The starting design is a nanobody that sets all three CDR loops against helices and loops of chromosome 7 open reading frame 50 from Sauria, possibly a single domain of that protein.

Target: MREAGIIVKKEESKKPSASELALEYLTSWSEKPKKWKFQKTRQTWLLLHMYDKDKVPDQHFCILLDYLEGLKGSARDVTVQKAEALMKECDSSEPEDSSLLEKSERIRKVLQLLS

Starting nanobody: EVQLVESGGGLVQPGGSLTLSCAASGFTFTAGRRAWYRQAPGKKRELVAGIGPLGGTDYDDSVKGRFTISRDNAKNSVYLQMNSLRAEDTAVYYCARVILGTDGSYSVVWGQGTLVTVSS

Here is the predicted structure of the unmutated complex.
């Protein structure tokens, strides 16, 4: 009964999520590098969630590996340290479901790239 | 380590066509930005065409409409279709993997190059 409020609400609910903004940040980096700018918030989101397939799909994870290769300074070092710690956690667990297996596969790729 | 191997170069007449191929090996990740560069005698190596992992392309103005870059991620390969070739296109063509930094910098992993000669 709010007139176009539902439609306007739908338009406003299309506002990009943190996930969509971070993934767009990543794809614009790879596809339009001349127009791209660094955004700490987007990088932090990617580094935090990169092992979660639901948040960072496989296609984007492949692009993210290239992004990590160009990562410099303390962010690179912390990324390696966290990946090493997570790999030890995954090695001490019995991988019984596909999400844990997929997580450990991603961790291995990150270590293979950066170590 | 990444290795890039170009093929398809050769001698061709003006107006002719060639397809260059570049296969990548030595790692399992193929999502990176790829490019073709060329170096004519006595000149600096210059970008010819680039392609992002999602297929977005860019071209040097001198080759727009004549050259087409494409990629096949399943084969870790990138291609350059060169049509309407001119003497000015004579150069060693290098396939490249472009590693973009997060600060506007970049570095390049180069192939060995393949010679293209356009001569009547």
């Amino acid at each position: 009964m709010r007139e176009a409020g539902i439609i306007v609400k739908k338009e406003e609910s299309k506002k990009p999520s943190a996930s969509e903004l971070a993934l767009e940040y990543l794809t614009s980096w790879s596809e339009k590098p001349k127009k791209w700018k660094f955004q700490k918030t987007r990088q932090t989101w990617l580094l935090l969630h990169m092992y979660d397939k639901d948040k960072v799909p496989d296609q984007h994870f492949c692009i993210l590996l290239d992004y990590l290769e160009g990562l410099k300074g303390s962010a690179r070092d912390v990324t390696v340290q966290k990946a090493e710690a997570l790999m030890k956690e995954c090695d001490s667990s019995e991988p019984e479901d596909s999400s844990l297996l997929e997580k450990s596969e991603r961790i291995r790729k990150v270590l293979q790239l950066l170590s | 380590e990444v290795q890039l191997v170009e093929s398809g170069g050769g001698l061709v007449q003006p107006g002719g066509s060639l397809t260059l191929s570049c296969a990548a090996s030595g790692f399992t990740f193929t999502a990176g930005r790829r490019a073709w560069y060329r170096q004519a005698p006595g000149k600096k190596r210059e970008l010819v065409a680039g392609i992002g992992p999602l297929g977005g392309t860019d071209y040097d103005d001198s080759v727009k409409g004549r050259f087409t870059i494409s990629r096949d991620n399943a084969k870790n390969s990138v291609y350059l279709q060169m049509n309407s070739l001119r003497a000015e296109d004579t150069a060693v063509y290098y396939c490249a993997r472009v590693i973009l930094g997060t600060d506007g910098s970049y570095s390049v992993v180069w192939g060995q190059g393949t010679l293209v000669t356009v001569s009547s």

Numbering runs sequentially along each chain, not by an antibody scheme, and residues are the binder's unless marked as the target's. CDR1 lies against target C62, I63 and D66, while CDR2 meets target E31. CDR3 reaches target W29 and Y67 and forms salt bridges with target D66, E69 and K72. All structures and binding changes here come from a model's assessment of each variant's interface, not from measurement.

## Design 1: A31P and T102G

Q: A31 in CDR1 rests against target C62 and I63, and T102 in CDR3 against target Y67. What do proline and glycine do in their places?

A: Predicted binding is about the same, so the start is retained. P31 has no stable contact and G102 only grazes the target. New contacts from T30 to target C62 and D66 may compensate.

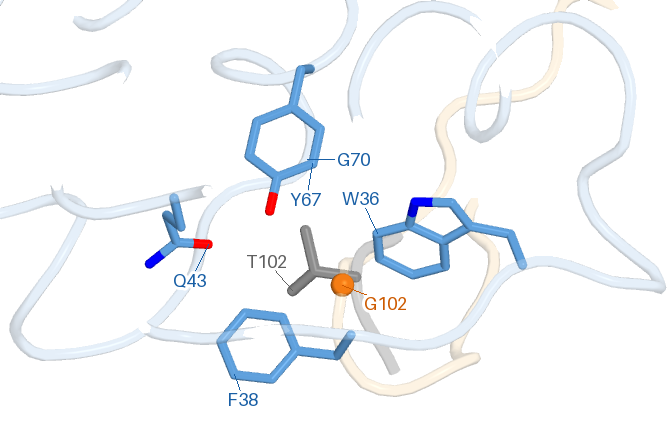
T102G, with the old side chain gray, the new residue orange, and target W36, F38 and Y67 blue. Throughout, dashed lines are the polar contacts of just the one model drawn; the text goes by what most predictions agree on, which may be fewer bonds.

## Design 2: T102I

Q: What if T102, against target Y67, becomes the more hydrophobic isoleucine?

A: Predicted binding holds level, and the mutation is dropped. I102 adds contact with target F38, perhaps offset by D103 and S105 losing their bonds to target K72.

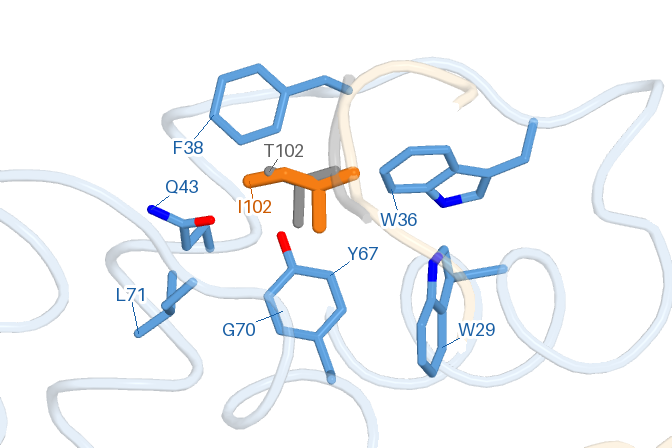
T102I among target residues including F38, Y67 and L71.

## Design 3: G55R

Q: G55 in CDR2 only brushes target E31. How does a positively charged arginine fare?

A: Binding is predicted to stay much the same, so glycine remains. R55 also just brushes target E31, forming no salt bridge despite their opposite charges.

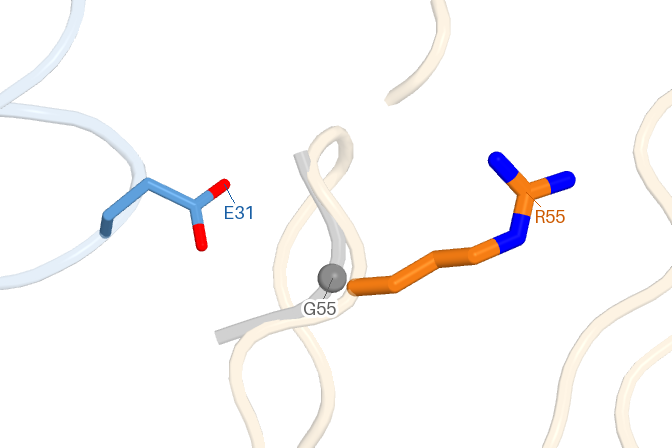
G55R beside target E31.

## Design 4: L54W

Q: L54 in CDR2 nestles against target T27, E31 and I63, and its backbone hydrogen-bonds to that glutamate. What does tryptophan do here?

A: It is predicted to weaken binding greatly and is rejected. The model cannot place the binder reliably, possibly because the ring is too bulky for this site.

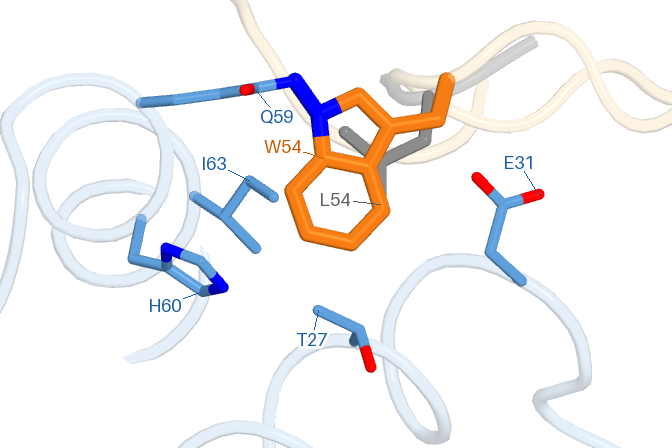
L54W with target T27, E31 and I63.

## Design 5: L100H

Q: L100 in CDR3 lies against target W29 and P33. What follows from histidine?

A: The mutation is predicted to strengthen binding, giving the best design so far. H100 keeps both contacts and adds a backbone hydrogen bond to target W29, while I99 gains contact with target D66. The polar ring may seat the loop better, although the bonds to target K72 are lost.

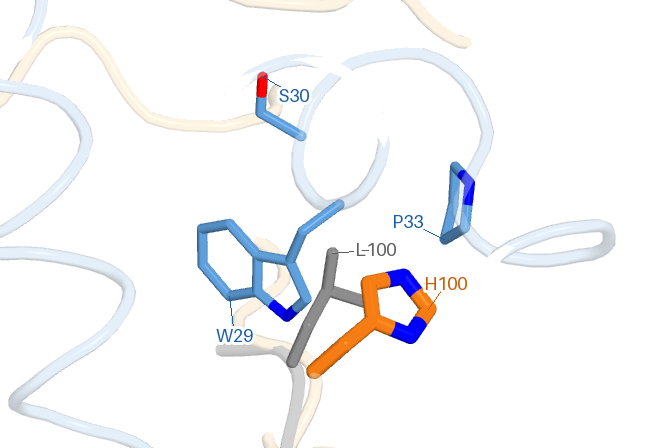
L100H with target W29, S30 and P33.

## Design 6: G32A and R34M

Q: In CDR1, the G32 backbone hydrogen-bonds to target D66, and R34 has no consistent partner on the target. What happens with alanine and methionine?

A: Together they are predicted to strengthen binding, and both are carried forward. A32 only skims target D66, and M34 makes no lasting contact. A31 gains contact with target C62 and I63 as F29 loses contacts, suggesting that the loop resettles. Neither mutation can be credited alone.

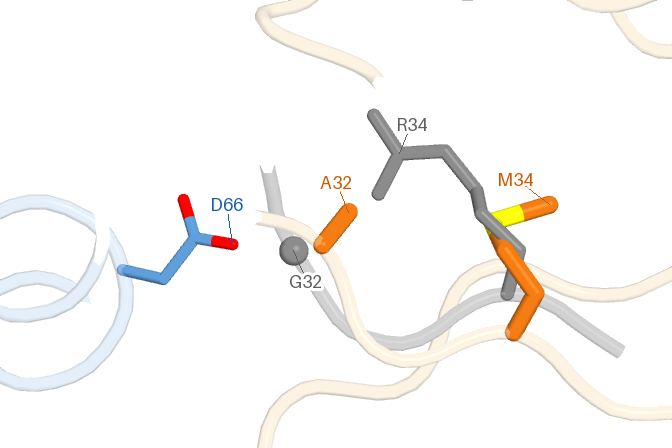
G32A and R34M with target D66.

## Design 7: H100L

Q: H100 touches target W29 and P33, with a backbone hydrogen bond to the former. What does returning to leucine do now?

A: Predicted binding weakens sharply, so histidine stays. L100 touches the same residues without that bond, although G101 forms one. I99 loses target D66 and E69, supporting the idea that histidine positions the loop.

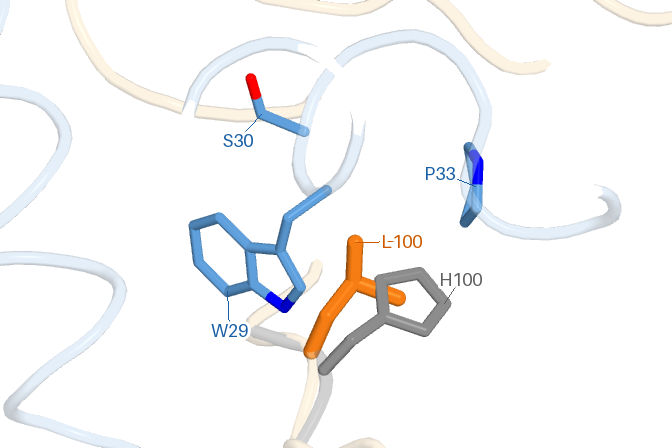
H100L with target W29, S30 and P33.

## Design 8: G101D

Q: G101 in CDR3 makes glancing contact with target G70. What is the effect of aspartate?

A: Much weaker binding is predicted, with no dependable placement, and G101 is kept. The loop may need glycine's small size or backbone freedom.

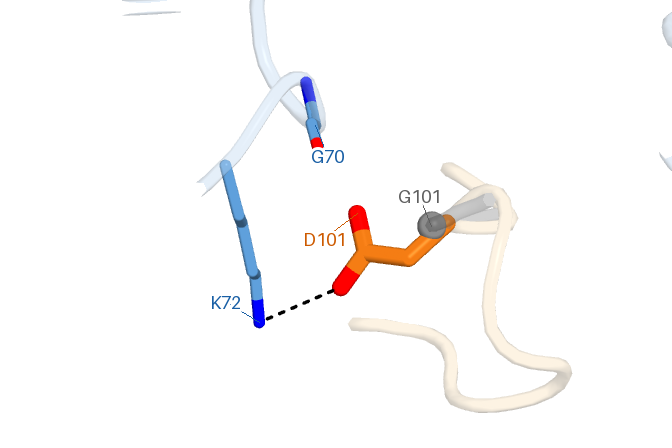
G101D near target G70 and K72.

## Design 9: P53M and Y59F

Q: In CDR2, P53 sits against target S30 and I63, while Y59 grazes target K34. How do methionine and phenylalanine compare?

A: The pair is predicted to weaken binding greatly and is discarded. The binder's position becomes uncertain. Losing proline's rigidity is a plausible cause, but so is losing tyrosine's hydroxyl.

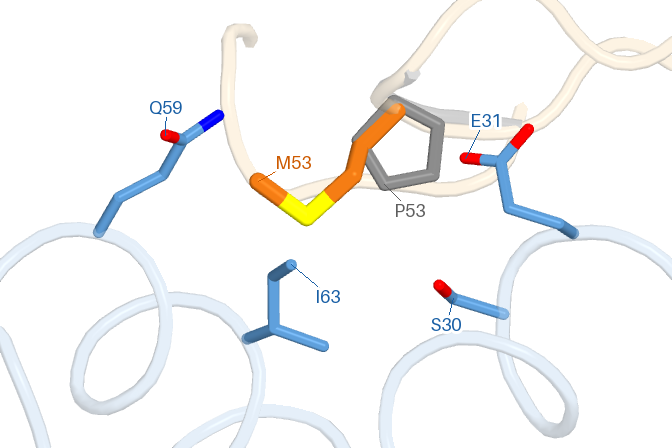
P53M, with the variant laid onto the earlier pose, near target S30, E31 and I63.

## Design 10: A32R and L54G

Q: A32 skims target D66, while L54 contacts target T27 and E31 and bonds to the latter through its backbone. What if they become arginine and glycine?

A: Predicted binding falls steeply, and neither is kept. No reliable arrangement emerges. Arginine may crowd CDR1, or glycine may leave CDR2 unsupported.

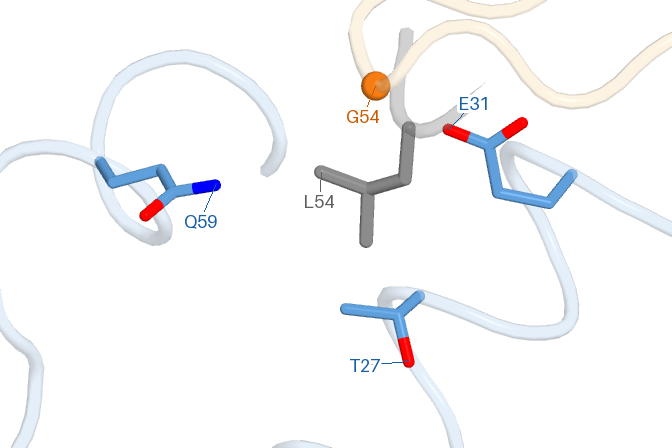
L54G with target T27, E31 and Q59.

## Design 11: R33Y

Q: R33 in CDR1 hydrogen-bonds to the backbone of target S30 and E31 and leans on target P33. What does tyrosine change?

A: It is predicted to weaken binding greatly, so arginine remains. Y33 still meets target P33 but makes neither hydrogen bond. A rigid ring probably cannot match arginine's reach and multiple donors.

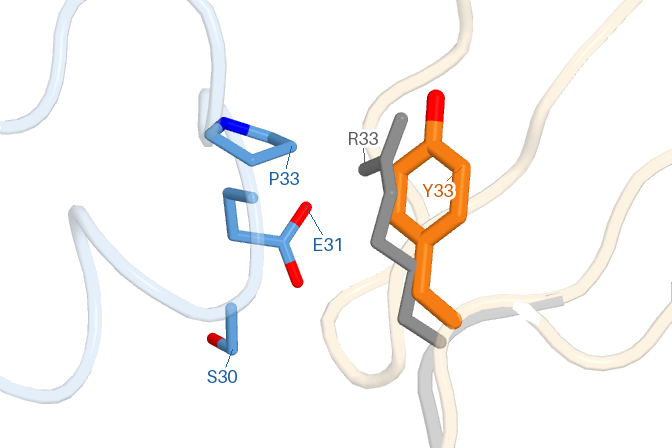
R33Y with target S30, E31 and P33.

## Design 12: G56I

Q: The backbone of G56 in CDR2 hydrogen-bonds to target E31. What comes of substituting isoleucine?

A: Modelled binding is far weaker, and glycine stays. I56 keeps the bond and adds contact with target E31, but G55 loses its own bond to that residue. The branched side chain may distort the turn.

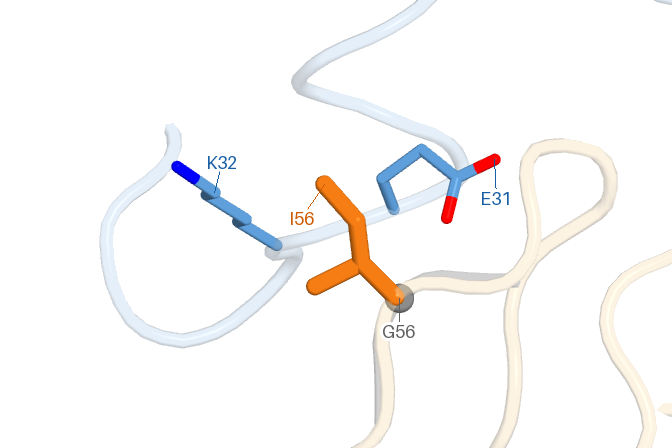
G56I beside target E31 and K32.

## Design 13: A31K

Q: A31 contacts target C62 and I63. How does a long, charged lysine fare?

A: It is predicted to strengthen binding and joins the best design so far. K31 only brushes target D66, but the binder shifts. Framework L47 meets target K34, and R33 trades its hydrogen bonds for close contact with target W29 and S30. The gain may come from this repositioning, as lysine's own contact does not explain it.

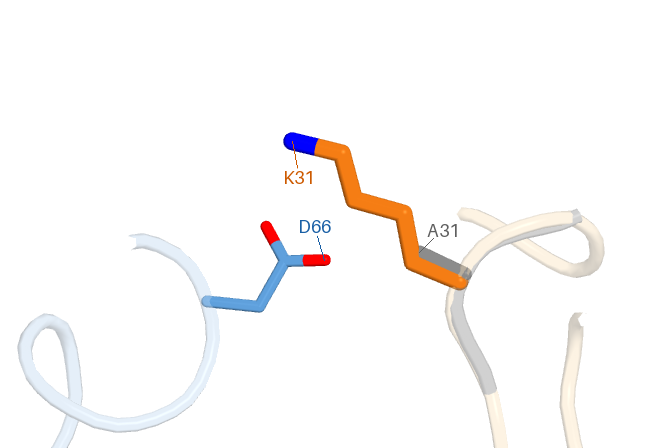
A31K near target D66, with the old binder laid onto the new pose.

## Design 14: D103L

Q: D103 in CDR3 now lightly touches target F38. What happens with hydrophobic leucine?

A: Binding is predicted to weaken greatly, with no trustworthy placement, so D103 stays. Its faint contact does not explain this, though aspartate may support the loop's shape.

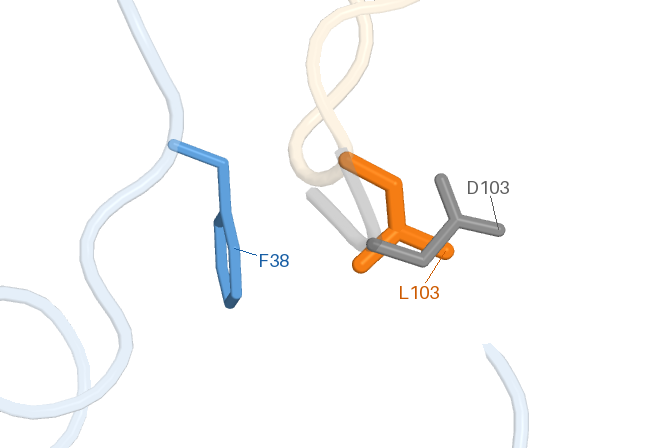
D103L near target F38.

## Design 15: L54V and D103A

Q: L54 touches and hydrogen-bonds to target E31, and D103 grazes target F38. What do the smaller valine and alanine do?

A: Far weaker binding is predicted, and both are dropped. Their own contacts persist, but H100 loses its hydrogen bonds to target W29 and P33. The harm may therefore be indirect, and could stem from either mutation.

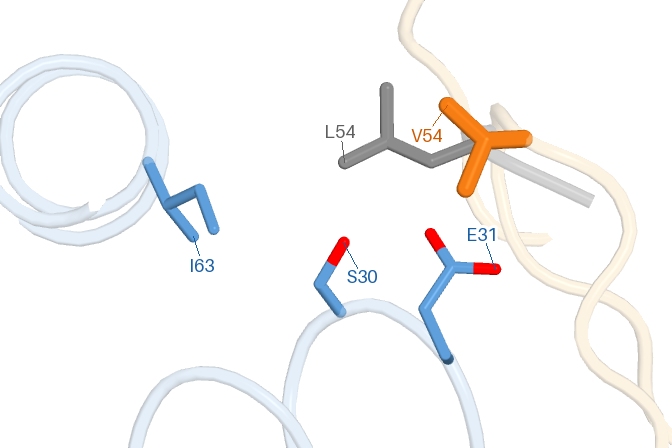
L54V with target S30, E31 and I63.

## Design 16: I51R

Q: I51 in CDR2 has only marginal contact with target P33. What does arginine do?

A: It is predicted to weaken binding greatly and is rejected. The model finds no convincing orientation. This position usually faces a nanobody's core, where a charge could disturb the fold.

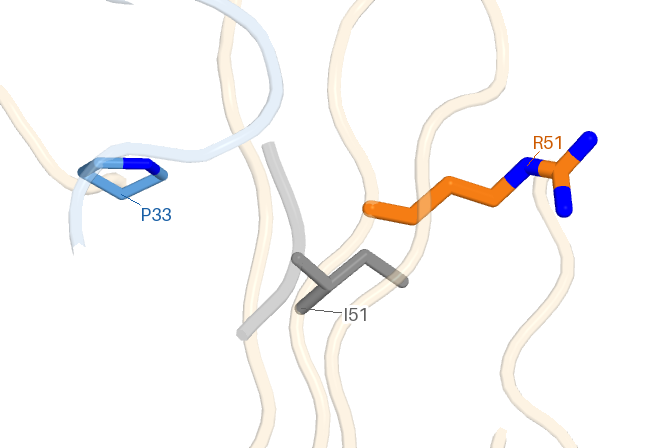
I51R near target P33.

## The overall best design

Design 13, carrying A31K, G32A, R34M and L100H, ranks highest and is predicted to bind far more strongly than the start.

Its sequence: EVQLVESGGGLVQPGGSLTLSCAASGFTFTKARMAWYRQAPGKKRELVAGIGPLGGTDYDDSVKGRFTISRDNAKNSVYLQMNSLRAEDTAVYYCARVIHGTDGSYSVVWGQGTLVTVSS

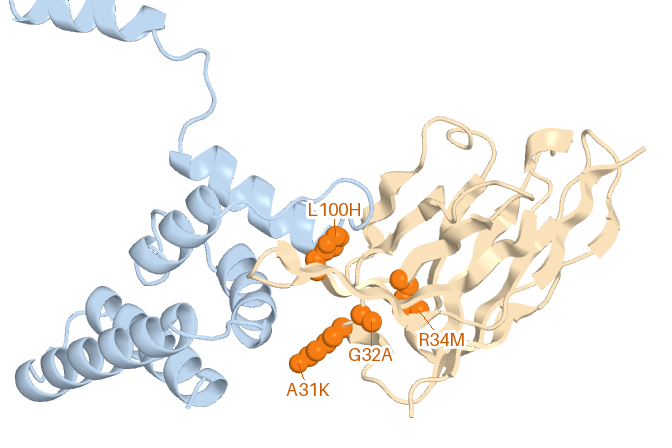
The final complex, with the target pale blue, the binder pale orange, and side chains that differ from the start as orange spheres.

## What this target wants

The predictions favor a binder that grips the target from W29 to W36. The backbone of binder residues 54 to 57 hydrogen-bonds to target E31 and K32, while L47, D58 and D60 surround target K34, with acidic D60 forming a salt bridge. Arginine is favored at 33, against target W29, S30 and P33, and histidine at 100, bonding to target W29 and P33. T102 meets target Y67, G70 and L71, although that position tolerates changes in the starting design. Lysine at 31 and the A32 and M34 pair appear to help indirectly.

The predictions also favor keeping leucine at 54, glycine at 56 and 101, isoleucine at 51 and aspartate at 103. They argue against large rings at 33 or 54, added bulk at those two glycines, and assuming that a residue with little target contact is free to change.